# Side-chain changes in a nanobody directed at a gammaproteobacterial acyltransferase

Target, an acyltransferase from Gammaproteobacteria: MIGFFNQCLLKLKLFTKFRNKIHVGKNTFIHKNPTLIVRTTEKGKGLFIHDGVYIGREVNIHTASKIVISKNCVISDYVYISSMAHGIDPGKGPILSQQDTDKGEIVLGENVFVGFNAKILPGVILGDWTIVGAGAVVTKSFPGFCIVAGNPAKVIKKYNHDLHQWETNDVN

Starting nanobody, numbered sequentially along the chain: EVQLVESGGGLVQAGGSLRLSCAASGSISSLRIMGWYRQAPGKQRVVVASIVTDENIFYSNSVKGRFTISRDNAKNTVYLQMNSLKPEDTAVYYCWLLPSRATRYWGQGTQVTVSS

The predicted pose of the binder on its target:
């Protein structure tokens, strides 16, 4: 009951601060000390936290291009998710003077698990049931039903629907 | 919004082939993940294949080696080439798209029937 009341207060503060920029769905939980930065230039909402999402302690979400966290995702403690894609061309002047690219959008499919202290970088799209190992740095997209780990993250397991189990992916 | 039109289903004898297509139309942002699920009679809908790029493809174990998923980004279309079809592949096949605009879209389904 007390945790539920604190959740309502946190969501109210988020709504007040980011009124037209953040969507928070039903049955969500956002733990202590989130850092939610929304710098999107698009009219309307830039960050979507859909129904049933759990967001752990000290999660940092830096929204420039759109970020979508689909239903029933679990974002563990100390996760960093950023859609900020700075221009990095040495021929175009200082980094902060360069235009952001518009290819930084992030989409997490349904039932994505992002492990403790993992990083999701700009432009990443994760299909349903992508499991991101603790401390992983996700630099590219994955089609779902896989466990990814490491820096940069690579597939280490794929789900076998016939046997209802995760199987080791043969690494080359 | 976005509409998905599946095609290519039908009746085929075991050992035969079919090619399913799913074309997306409407207000489309970048299409980053596309895929196929199927639902056999009396069973739950299950994943068949997903594709992000040609290098990032998932196949369920039951279809690996027999089915090939591909995409044509210029046409916003995903394909499923189904070879060496078995009666166990009989199902309604659904395409889906997860565009960067956040809303998952499902097709209406196309029936594939594999006779023995």

All structures and binding effects described here, however plausible, are computed predictions rather than measurements.

## Round 1: F58W

In the starting design, the first parent, the binder's F58 in CDR2 lay against target residues P143, F145 and H161. If it were changed to tryptophan, binding would probably be severely compromised. The variant could not be placed reliably on the target and was discarded. The larger double ring may not have fitted the space that held a phenyl group.

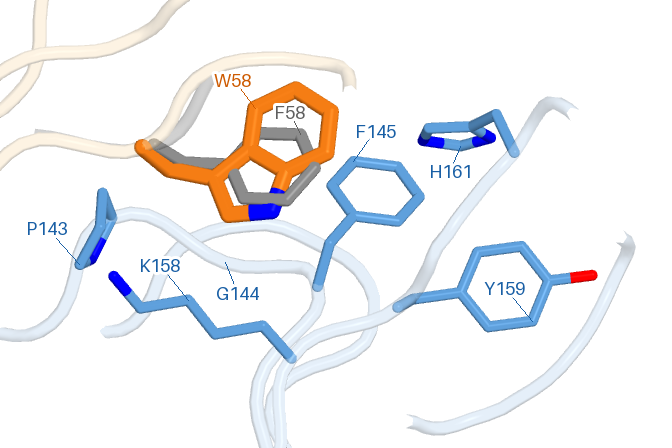
F58W near target P143, F145 and H161, with the old side chain in gray, the new one in orange and the target's residues in blue. Only one of the repeated predictions is pictured each time, with dashes for its possible hydrogen bonds; the text goes by what most predictions agree on, which may be fewer bonds.

## Round 2: R32G

The binder's R32, in CDR1, hydrogen-bonded to the backbone of target G123 and rested on I125. With glycine there, binding was expected to stay about level with the parent, which was retained. Glycine only grazed I125, and the binder's A102 lost contact with target V68. The arginine apparently contributed little overall, despite its hydrogen bond.

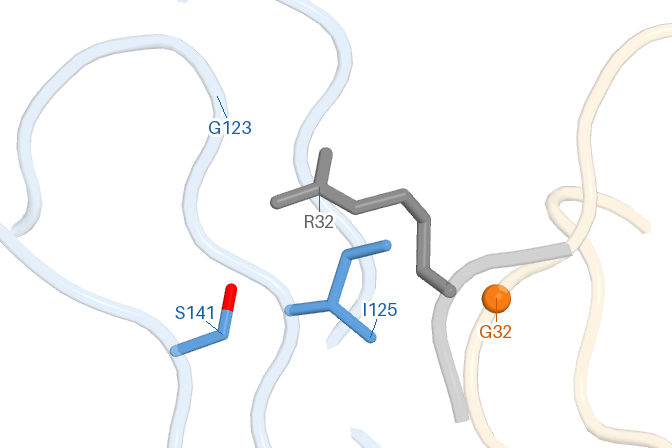
R32G with target G123, I125 and S141.

## Round 3: R101S

R101, in the binder's CDR3, held its positive charge close to that of target K66. Judged against the parent, the R101S variant had a firmer predicted hold on the target. The small, neutral serine made only slight contact with K66, so the gain probably came from relieving repulsion between like charges. This variant became the parent.

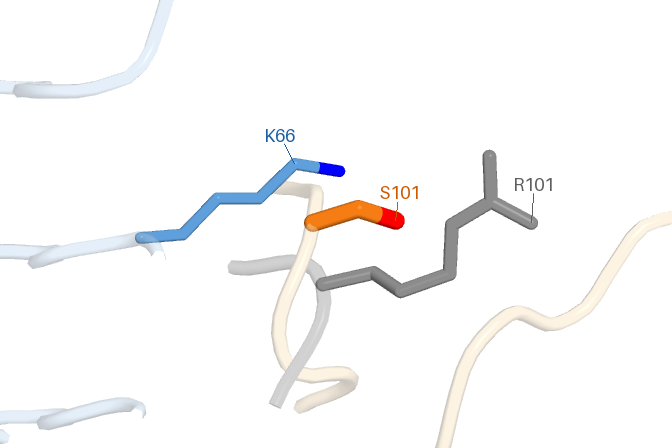
R101S beside target K66.

## Round 4: F58E

The binder's F58, now resting on target P143 and F145, was changed to glutamate. With F58E installed, the nanobody was predicted to be a far inferior binder. No dependable pose emerged, and the change was dropped. A carboxylate is costly to strip of water and was probably a poor partner for these two nonpolar rings.

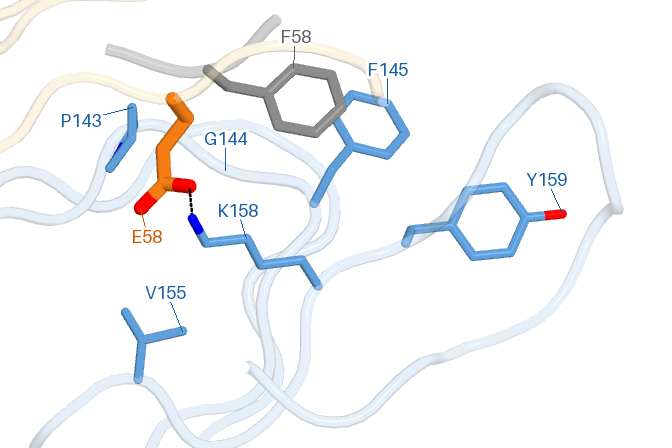
F58E with target P143, F145 and K158.

## Round 5: S100Y

S100, in the binder's CDR3, formed a hydrogen bond to target E105. The computed outcome of S100Y was a more stable complex. Tyrosine lay across target E105, G123 and I125 and hydrogen-bonded to the G123 backbone, while the binder's R32 ceased to rest on I125. A broad ring with a polar tip seemed to suit this mixed surface, covering more of it than serine could reach. The change was carried forward.

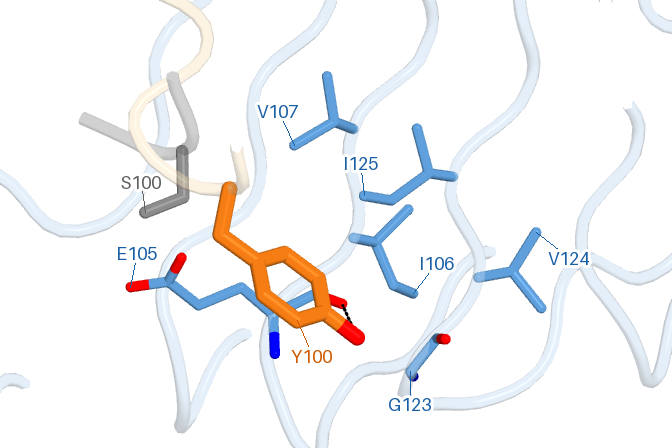
S100Y with target E105, G123 and I125.

## Round 6: N56W

The binder's N56, in CDR2, hydrogen-bonded to the backbone of target S141. Relative to the parent, N56W greatly weakened the predicted association. The variant found no convincing position on the target and was set aside. Tryptophan probably could not reproduce the small amide's bond, and its bulk may have added crowding.

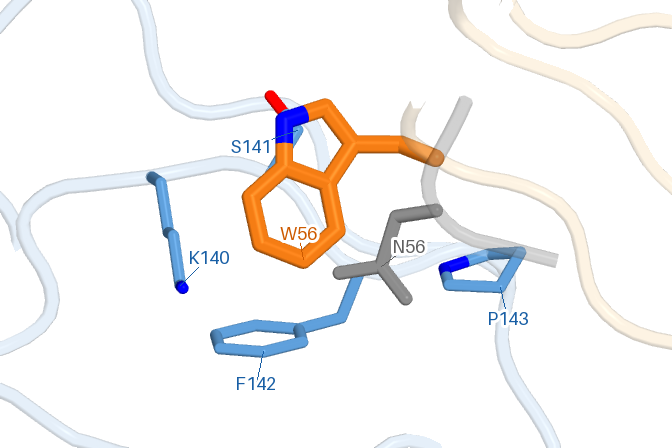
N56W with target S141, F142 and P143.

## Round 7: R32D

By now the binder's R32 only brushed target I125. If it were changed to aspartate, binding would probably be improved. D32 kept no consistent contact with the target, so the contacts did not explain the gain. Since glycine had made little difference in an earlier parent, a longer-range effect of the negative charge was one possibility. R32D joined the parent.

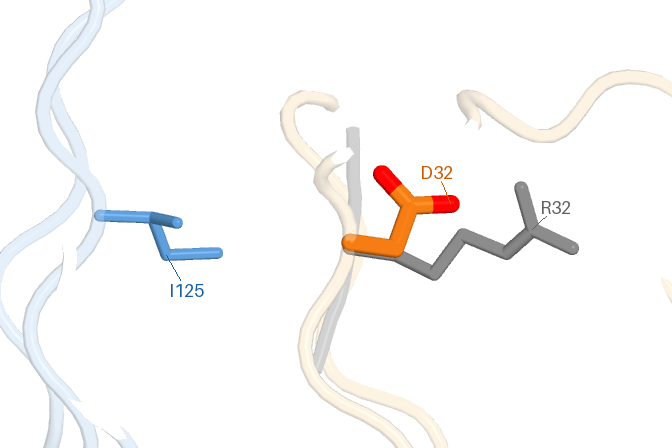
R32D near target I125.

## Round 8: Y100G

The binder's Y100, which covered target E105, G123 and I125 and bonded to the G123 backbone, was changed to glycine. Binding was expected to fall far below that of the parent. Glycine merely skimmed target V107, and the binder's R104 lost its packing and salt bridge with target E110. Together with round 5, this suggested that the tyrosine anchored CDR3, and it was kept.

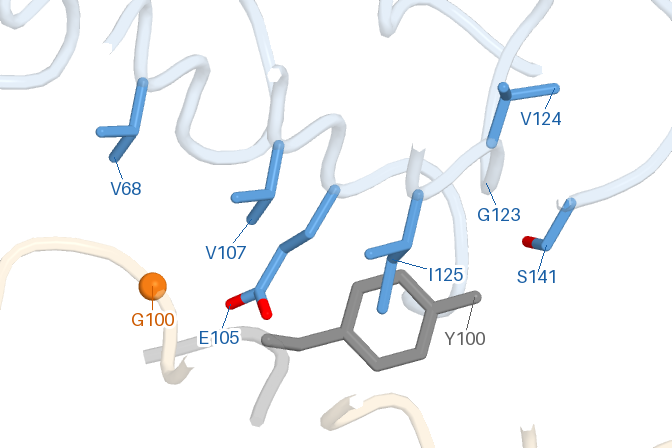
Y100G with target E105, V107, G123 and I125.

## Round 9: N56V

The binder's N56 now touched target F142 as well as bonding to the S141 backbone. Against the parent, the modelled hold of N56V was much looser. Valine met F142 and P143 but could not make the hydrogen bond, and the neighboring binder residue I57 lost its backbone bond to target K158. With both a large and a small hydrophobic replacement faring badly, polar bonding seemed to matter more here than nonpolar contact. Asparagine stayed.

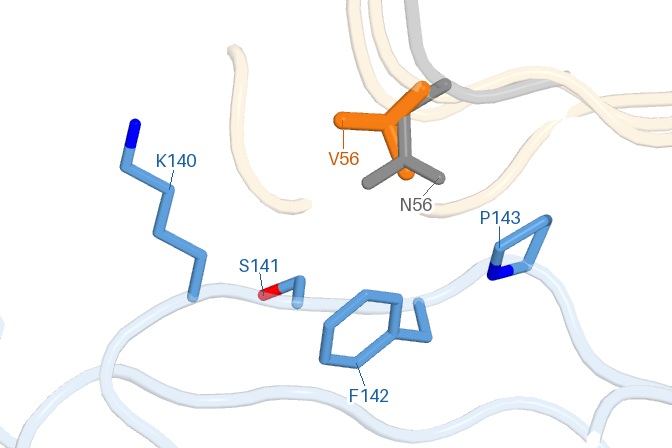
N56V with target S141, F142 and P143.

## Round 10: S101R

The binder's S101, whose backbone now hydrogen-bonded to target K66, was changed back to arginine. With S101R installed, the design was predicted to be a much poorer binder. It had no trustworthy pose, and serine was retained. As in round 3, the likely difficulty was a positive side chain beside the target's lysine.

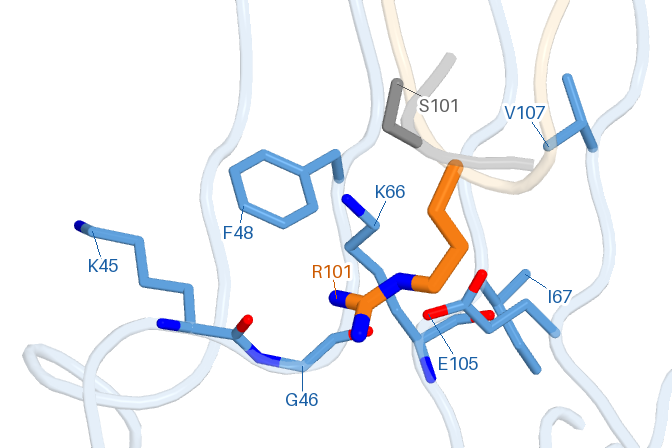
S101R laid onto the parent's pose, with target K45, K66 and E105.

## Round 11: P99M

P99, in the binder's CDR3, made only glancing contact with target V107 and I125. The computed outcome of P99M was a strongly destabilized complex. Methionine made the same faint contacts, which therefore did not account for the loss. Proline restricts the backbone and may have held the loop in a shape that presented L98 and Y100 to the target. The parent was unchanged.

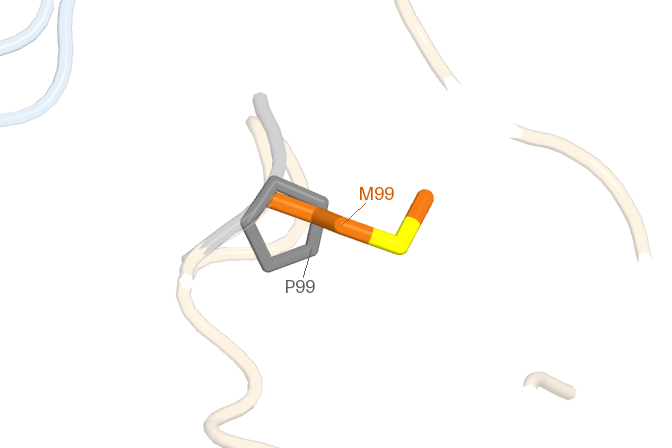
P99M, with no target residue close enough to be drawn.

## Round 12: R104Y

The binder's R104, in CDR3, lay against target E110 and formed salt bridges with both E110 and D128. Relative to the parent, R104Y weakened the predicted association, and it was not adopted.

Tyrosine touched both acidic residues and hydrogen-bonded to D128 and the E110 backbone, while the binder's N61 gained a bond to target E167. However, the binder's N56 lost contact with target F142, I57 lost its bond to K158, and Y100 no longer rested on G123. Neutral hydrogen bonds apparently did not make up for the lost charge pairing and these more distant losses.

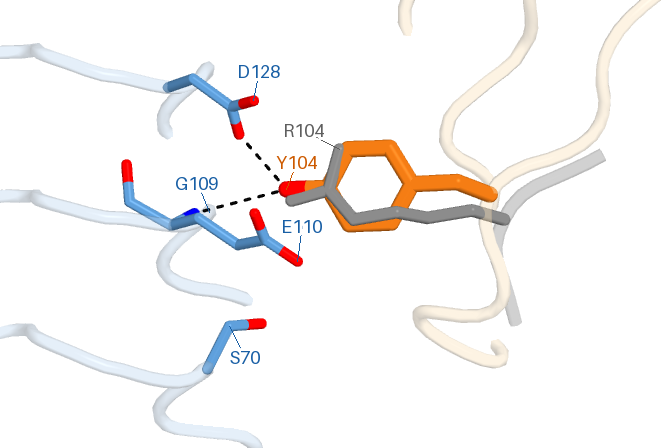
R104Y with target E110 and D128.

## Round 13: L31N

L31, in the binder's CDR1, was only marginally in contact with target I125. If it were changed to asparagine, binding would probably be improved. N31 lightly touched target G123, I125 and S141, and the binder's R104 lost its salt bridge with E110. These contacts offered no clear explanation, although a polar amide may have suited this largely unburied position better than leucine. The variant became the parent.

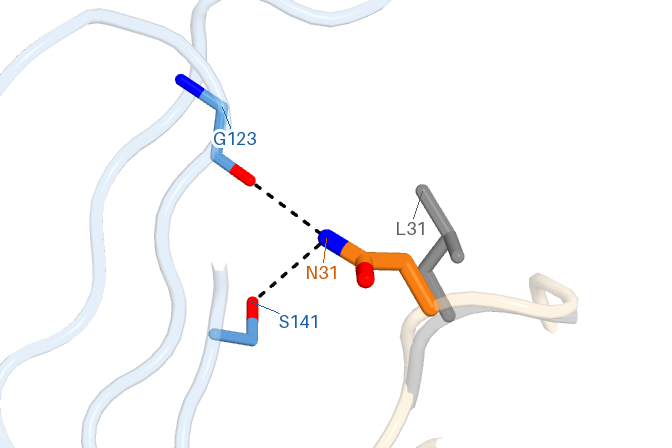
L31N with target G123 and S141.

## Round 14: P99E

The binder's P99, still at the fringe of target V107 and I125, was changed to glutamate. Binding was expected to decrease sharply relative to the parent, and the change was discarded. Once more the faint contacts were unaltered. Similar losses with a charged and a nonpolar side chain supported the inference that proline mattered for loop shape.

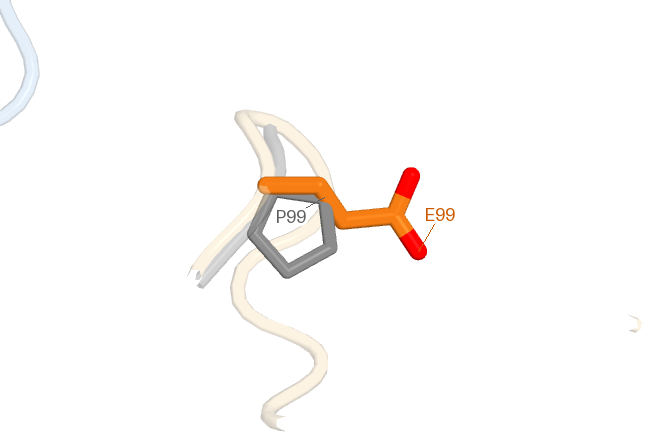
P99E, with no target residue near enough to be shown.

## Round 15: F58Y

The binder's F58 lay against target P143, F145, K158 and H161. Judged against the parent, the predicted hold of F58Y was neither appreciably firmer nor looser. Tyrosine kept these contacts and added hydrogen bonds to H161 and the Y159 backbone, and the binder's R104 regained its salt bridge with target E110. The new bonds may only have repaid the cost of taking the hydroxyl out of water. Phenylalanine was retained.

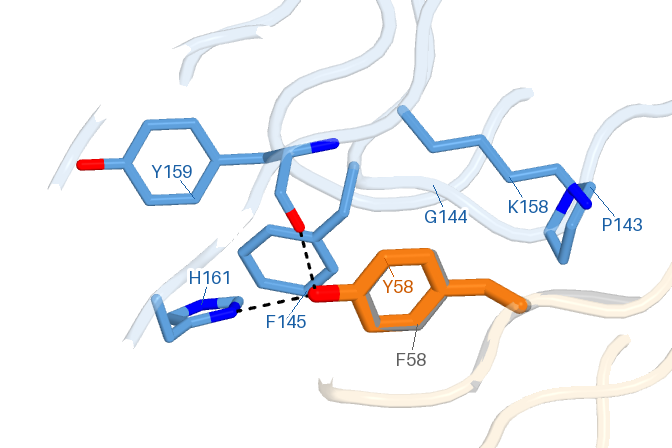
F58Y with target P143, F145, K158, Y159 and H161.

## The final design

The best design was that of round 13, carrying L31N, R32D, S100Y and R101S. It was predicted to bind far better than the starting nanobody, with a confidently modelled interface.

Final sequence: EVQLVESGGGLVQAGGSLRLSCAASGSISSNDIMGWYRQAPGKQRVVVASIVTDENIFYSNSVKGRFTISRDNAKNTVYLQMNSLKPEDTAVYYCWLLPYSATRYWGQGTQVTVSS

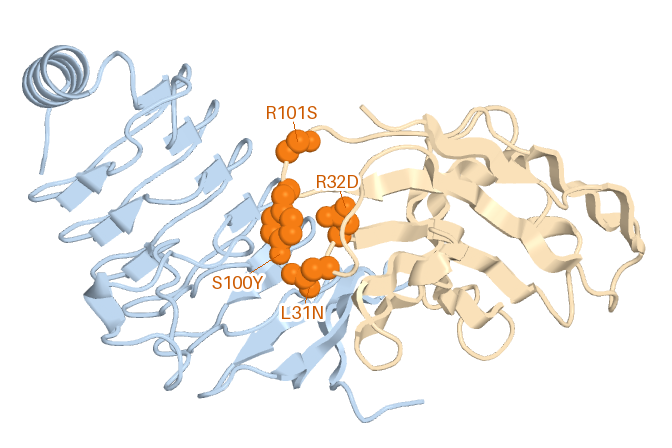
The final complex, with the target in pale blue, the binder in pale orange and the side chains that differ from the start as orange spheres.

## What the target wants from a binder

In CDR2, the predictions favored a single aromatic ring at position 58, against target P143, F145, K158 and H161. Phenylalanine and tyrosine served about equally, whereas tryptophan and glutamate were strongly disfavored. Position 56 favored asparagine, bonded to the backbone of target S141, over either hydrophobic replacement.

In CDR3, they favored tyrosine at 100 to cover target E105, G123 and I125, and proline at 99, probably for loop shape. Position 101 did better with a small, neutral serine than with a positive charge beside target K66. Arginine was preferred at 104, paired with target D128, while its second salt bridge to E110 appeared dispensable. In CDR1, asparagine at 31 and aspartate at 32 were favored despite little direct contact.

Other modelled contacts were never tested by substitution. The binder's I33, L98 and A102 covered nonpolar target residues including V68, V107 and I125, its V47, S50 and V52 met the stretch from S141 to F145, and its I57 and N61 met K158 and N160. Overall, the predictions favored well-sized rings, hydrogen bonds to the target's backbone and compatible charges, and gave no assured reward for extra contacts alone.